A binder for the TrfB-related DNA-binding protein from an unclassified Ideonella faces a surface of mixed chemistry. The target's helices present nonpolar side chains, including Leu14, Val59, Leu63 and Leu66, among charged ones such as Glu13, Arg55 and Arg62, while a loop adds Arg16 and Lys18. The problem is to cover nonpolar surface without leaving charges cut off from both water and a partner.

Target sequence: MKMTEAQFDCIAELIRSKDPARQGARLVLLHDVPNAEAARSVGVTPQSVHRATKRFVEVHERLRRLYK

Starting minibinder, 79 residues: SKENQQAVDELVDKVAKRKGLSPAITAKRKERAMLYVQKYQLLLAGGRGPEFQAVEQAIKEVAAQLVALGYDNEGDSDD

Predicted starting complex, target first:
């Protein structure tokens, strides 16, 4: 399921994700930019973007499973 | 729920240990995190009505309380 901009921003505040890695994760998760391209665009390593996207997805899925 | 509170505790306590935050700041950060969980769940429900607006106002109030306690909002949960 694709995360919306509002959901992304909410998770960012919850996990205290900040730029530049946050912007890399935004490009990957919301705009379907490949990980390596996103990393180059925001000036971080691909590993940093991958770690950020993994955190966002894990929190998103955890909160979706627990929502009632 | 208990699962939501456990997730919040894990996230906040990890940051508190890494940053050395006081117990008072840590407790208030947990309060803010639970509000963001509530906000997320309201977004899943598709509503931005009065309950959503009340949660956003509560977040602003807790953020002000954190500043009054000396918390720096620059954050330390960078990826």
């Amino acid at each position: 399921m694709k995360m919306t901009e509002a959901q992304f921003d909410c998770i960012a505040e919850l996990i205290r994700s900040k730029d530049p890695a946050r912007q890399g994760a935004r490009l990957v998760l919301l705009h379907d930019v490949p990980n390596a391209e996103a990393a180059r665009s925001v000036g971080v390593t691909p590993q940093s973007v991958h770690r950020a996207t993994k955190r966002f997805v894990e929190v998103h899925e955890r909160l979706r499973r627990l929502y009632k | 729920s208990k699962e939501n509170q456990q997730a919040v505790d894990e996230l906040v306590d990890k940051v508190a240990k890494r940053k050395g935050l006081s117990p008072a700041i840590t407790a208030k950060r947990k309060e803010r995190a639970m509000l963001y969980v509530q906000k997320y769940q309201l977004l899943l429900a598709g509503g931005r009505g009065p309950e959503f607006q009340a949660v956003e106002q509560a977040i602003k109030e807790v953020a002000a309380q954190l500043v009054a306690l000396g918390y720096d909002n620059e954050g330390d949960s960078d990826d």

All structures and outcomes here come from computational prediction, and none is measured in an assay. Each design mutates the incumbent, the best binder so far, and is compared with it.

Design 1 combines Y36H and L43H in binder helix 2, and predicted binding is greatly reduced. Originally, Tyr36 lies against target Cys10, Glu13 and Leu14, and Leu43 against target Ala6 and Gln7. The mutant cannot be placed reliably. Histidine may be too polar here, but the two effects cannot be separated.

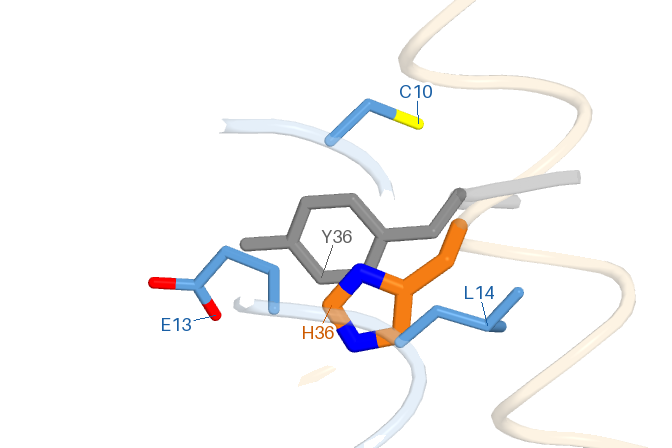
Y36H beside target Cys10, Glu13 and Leu14, with the old side chain gray, the new one orange and target residues blue. Here and below, any dashes link polar atoms that lie close in one sampled model; the text goes by what most predictions agree on, which may be fewer bonds.

Design 2, L44F in helix 2, underperforms in silico. Phenylalanine meets target Arg64 and Tyr67 just as leucine does, so the contacts do not explain the loss; the rigid ring may simply fit less well.

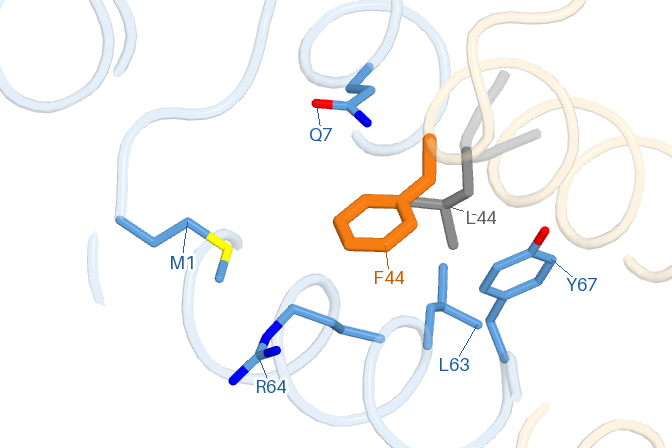
L44F with target Leu63, Arg64 and Tyr67.

In design 3, Y36N alone is predicted to be damaging. No dependable bound arrangement emerges. A short amide probably cannot replace the ring that covers target Cys10, Glu13 and Leu14. The starting binder remains the incumbent.

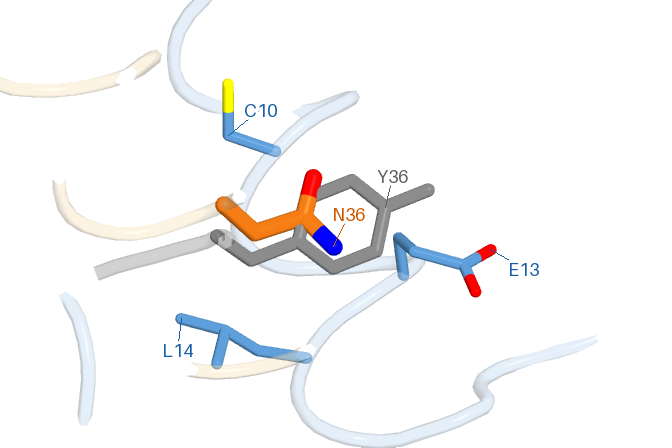
Y36N with target Cys10, Glu13 and Leu14.

Design 4 introduces Y71Q in a binder loop, and predicted binding is greatly improved. Tyrosine rests on target Arg16 and hydrogen-bonds to it, whereas glutamine only grazes it. Binder Asn73 also loses its backbone hydrogen bond to that arginine, but binder Arg29 now leans on it, and binder Arg32 gains a hydrogen bond to the backbone of target Glu13. Removing the ring may let helix 2 settle more favorably. Y71Q is carried forward.

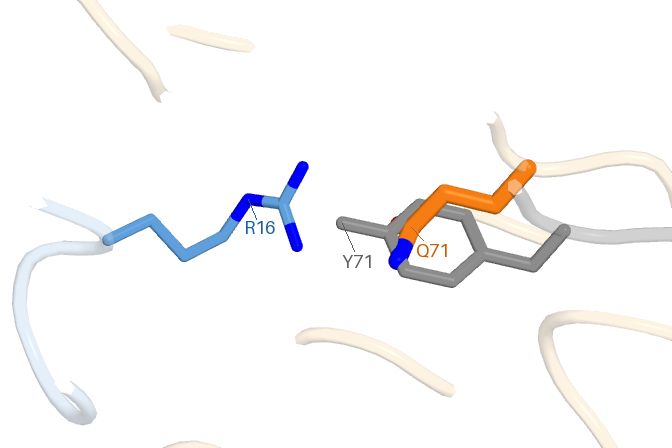
Y71Q with target Arg16.

The charge reversal E10K, in helix 1 of design 5, leaves predicted binding essentially unchanged. The salt bridge to target Arg62 disappears and lysine finds no lasting partner, which suggests that this ion pair contributes little. The incumbent stays.

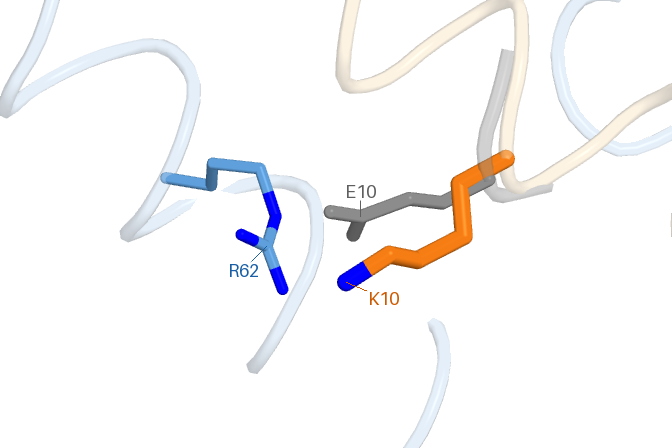
E10K with target Arg62.

Design 6 pairs N4L in helix 1 with D72E in a loop and underperforms in silico. Leu4 makes fuller contact with target Leu66 than asparagine does, while either acid at binder position 72 only brushes target Arg16. These contacts offer no clear cause, and neither mutation is kept.

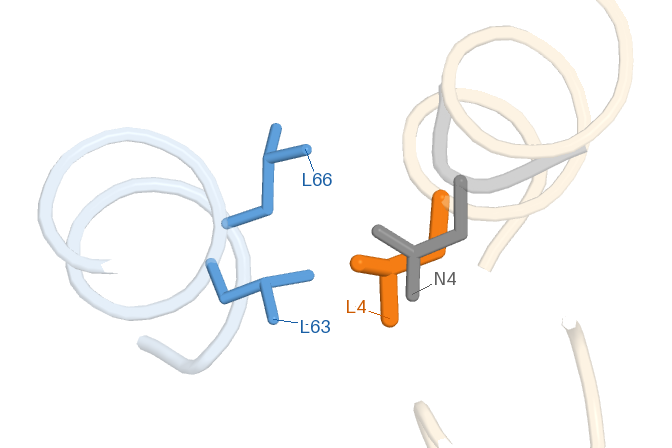
N4L with target Leu63 and Leu66.

D78S, near the binder's C terminus in design 7, is predicted to be severely damaging. Aspartate sits against target Ala52, whereas serine only skims target Lys18 and Arg55. A backbone hydrogen bond between binder Asp76 and target Arg16 is also lost. The negative charge plausibly helps hold the tail along this basic region.

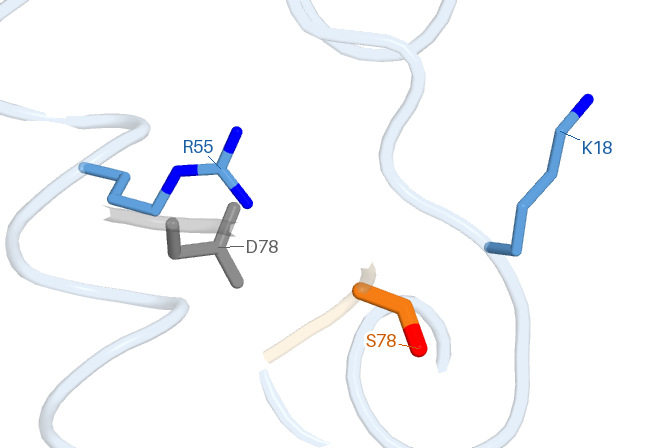
D78S with target Lys18 and Arg55, the old binder superimposed on the new pose.

Design 8, L11I in helix 1, outperforms the incumbent in silico. Leucine contacts target Ile15, while the β-branched isoleucine only just reaches target Leu14. The benefit may therefore be indirect: among several shifts, binder Asn73 regains its backbone hydrogen bond to target Arg16, and binder Ser77 meets target Lys18. L11I joins Y71Q in the incumbent.

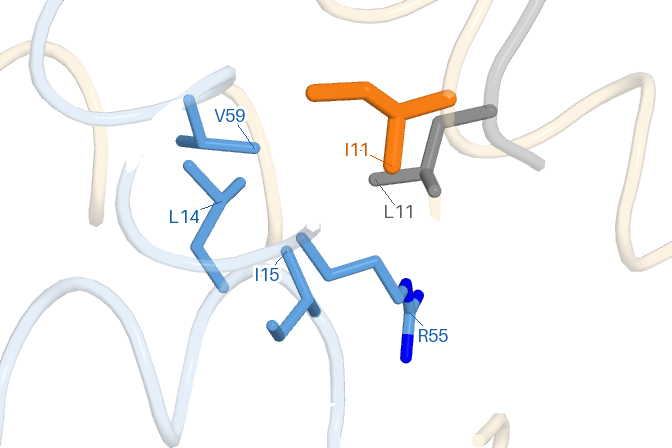
L11I with target Leu14, Ile15, Arg55 and Val59.

With A33Q in helix 2, design 9 shows sharply reduced predicted binding. Alanine scarcely meets target Leu14; glutamine presses against it and hydrogen-bonds to the backbone of target Glu13 and Leu14. However, binder Arg32 loses its salt bridge and hydrogen bond to target Glu13, and binder Arg29 no longer rests on target Arg16. The longer side chain seems to displace interactions worth more than those it adds.

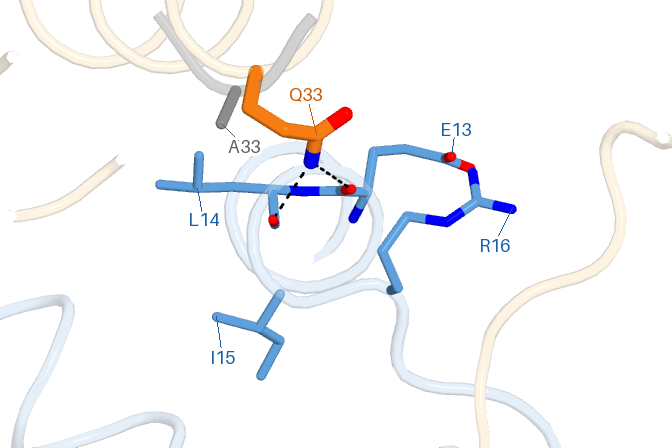
A33Q with target Glu13, Leu14, Ile15 and Arg16.

Design 10 carries R32E in helix 2, which is predicted to be damaging. Glutamate replaces a close approach of like charges with a salt bridge to target Arg16, but gives up both of arginine's bonds to target Glu13. That double attachment apparently outweighs the nearby repulsion.

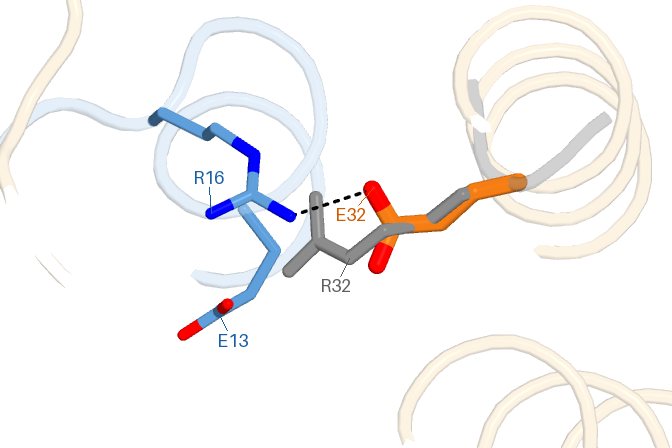
R32E with target Glu13 and Arg16.

In design 11, A7F in helix 1 and G47K in a loop are together predicted to be advantageous. Alanine reaches only target Arg62, whereas phenylalanine spans target Val59, Arg62, Leu63 and Leu66, a largely nonpolar patch suited to an aromatic ring. Binder position 47 has no persistent target contact before or after. Added burial is a plausible reason, although neither mutation is tested alone. Both enter the incumbent.

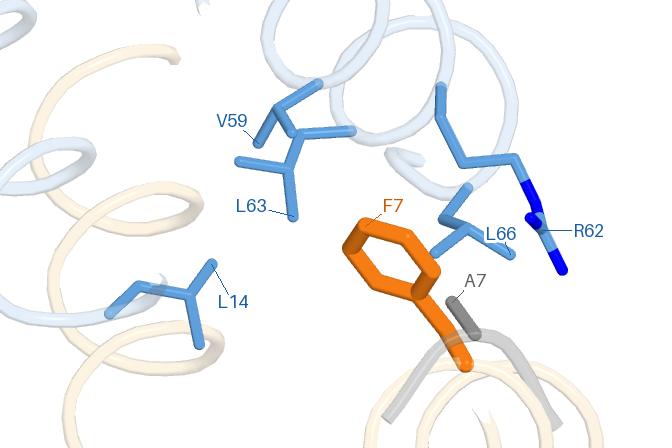
A7F with target Val59, Arg62, Leu63 and Leu66.

Design 12, Y36K in helix 2, underperforms by a wide margin in silico. Lysine still touches target Glu13 and Leu14 and forms a salt bridge with the former, but leaves target Cys10. Binder Arg32 loses both bonds to target Glu13, perhaps through competition. Like the asparagine variant, this suggests that the site prefers tyrosine's broad ring.

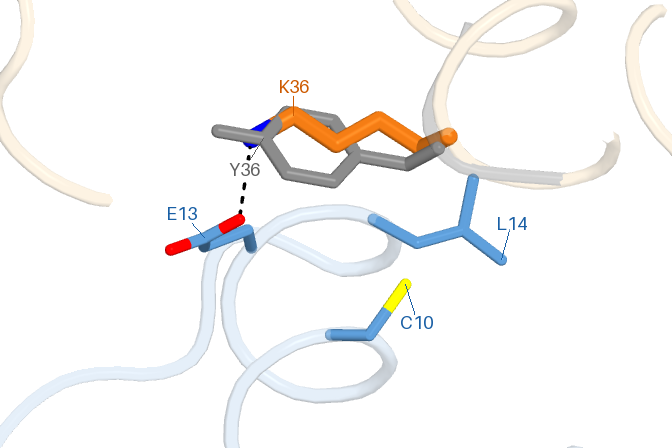
Y36K with target Cys10, Glu13 and Leu14.

E3D, early in helix 1 of design 13, is predicted to be tolerated. Both acids make only glancing contact with target Leu66, so shortening the side chain has little to disturb. It is not adopted.

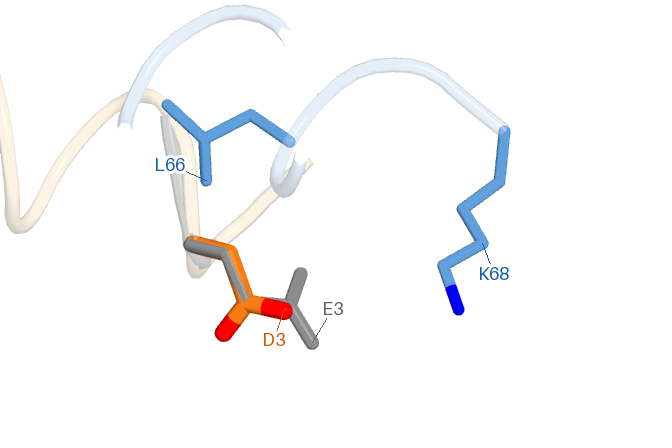
E3D with target Leu66 and Lys68.

Design 14 places N4W in helix 1, and predicted binding is reduced. Where asparagine merely grazes target Leu66, tryptophan covers target Leu63, Leu66 and Tyr67, but binder Phe7 loses target Val59. The rings may compete for one patch. The earlier leucine variant predates Phe7 and includes a second mutation, so the shared lesson is only that more contact here need not help.

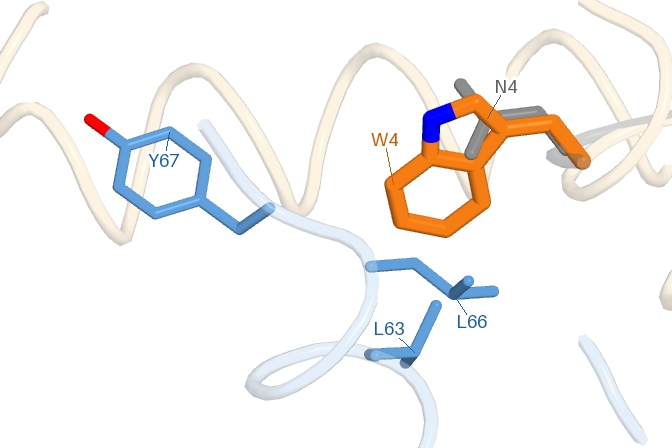
N4W with target Leu63, Leu66 and Tyr67.

In design 15, the helix 2 mutation Y40S is predicted to be damaging. Tyrosine nestles among target Gln7, Cys10, Ile11 and Leu63 and hydrogen-bonds to target His60. Serine hydrogen-bonds to target Gln7 and retains Leu63 but loses the other partners, and binder Arg32 loses its bonds to target Glu13. A small hydroxyl side chain apparently cannot replace the ring's bulk and reach.

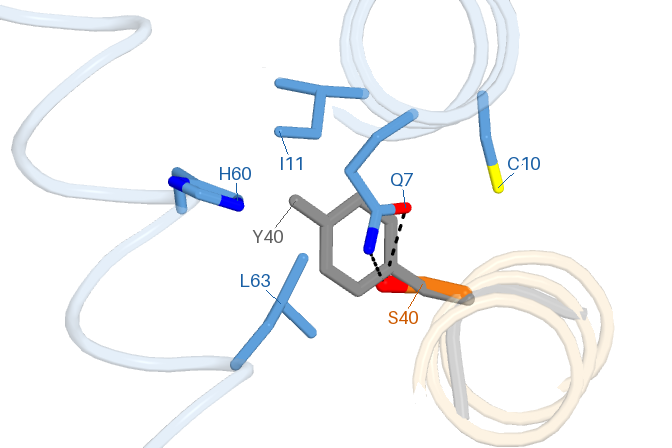
Y40S with target Gln7, Cys10, Ile11, His60 and Leu63.

Design 16 carries E3L, and predicted binding is effectively unchanged. Although nonpolar, leucine engages target Leu66 no more than glutamate does, consistent with a position at the interface's edge. The incumbent stands.

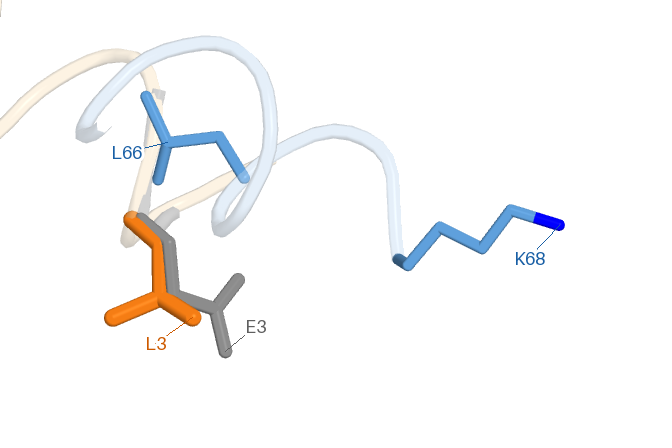
E3L with target Leu66 and Lys68.

R29W, in helix 2 of design 17, is predicted to be tolerated. Tryptophan keeps the contact with target Arg16 without arginine's like charge. Binder Asn73 gains hydrogen bonds to target Glu13 and Arg16, while binder Glu74 and Asp76 lose their backbone bonds to that arginine. These changes may cancel, and the mutation is not retained.

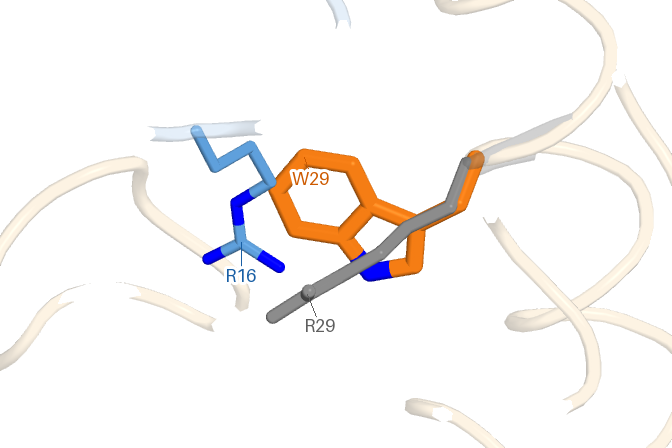
R29W with target Arg16.

Design 18 combines E3I and E10F in helix 1 and underperforms in silico. Isoleucine makes fuller contact with target Leu66, while phenylalanine forfeits the salt bridge to target Arg62 and finds no stable partner. Because E10K loses that bridge without penalty, its loss is an insufficient explanation, and neither mutation can be singled out.

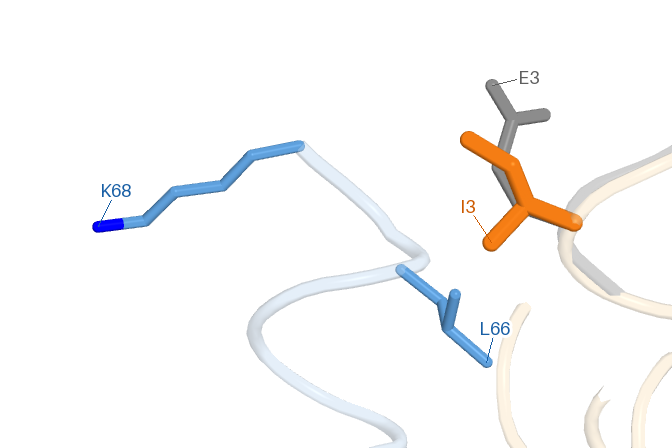
E3I with target Leu66 and Lys68.

The best binder overall is design 11, carrying A7F, L11I, G47K and Y71Q. Its interface is modelled with confidence, and its predicted binding is greatly improved over the start.

Final sequence: SKENQQFVDEIVDKVAKRKGLSPAITAKRKERAMLYVQKYQLLLAGKRGPEFQAVEQAIKEVAAQLVALGQDNEGDSDD

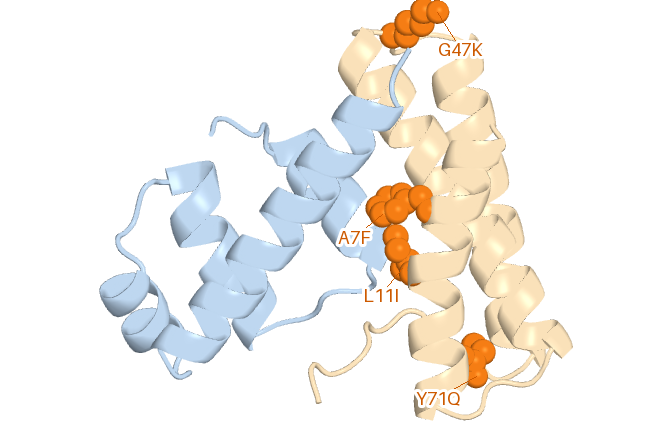
The final complex, with the target pale blue, the binder pale orange and side chains that differ from the start as orange spheres.

For this target, the predictions favor an aromatic and aliphatic center with charged partners alongside. On binder helix 2, Tyr36 covers target Cys10, Glu13 and Leu14, Tyr40 reaches target Ile11 and His60, and leucine is preferred to phenylalanine at position 44. On helix 1, they favor isoleucine at 11 and, in company with Lys47, phenylalanine at 7 over the target's Val59, Leu63 and Leu66 patch. Binder Arg32 is best kept paired with target Glu13, since every design seen to lose that pairing underperforms. Toward the binder's tail, glutamine is preferred to tyrosine at 71, and aspartate to serine at 78, near target Arg55.

Binder positions 3, 10 and 29 tolerate the single mutations tried. The predictions argue against small or charged replacements for the helix 2 tyrosines, and against added bulk at positions 4 and 33, where new contacts can come at the expense of existing ones.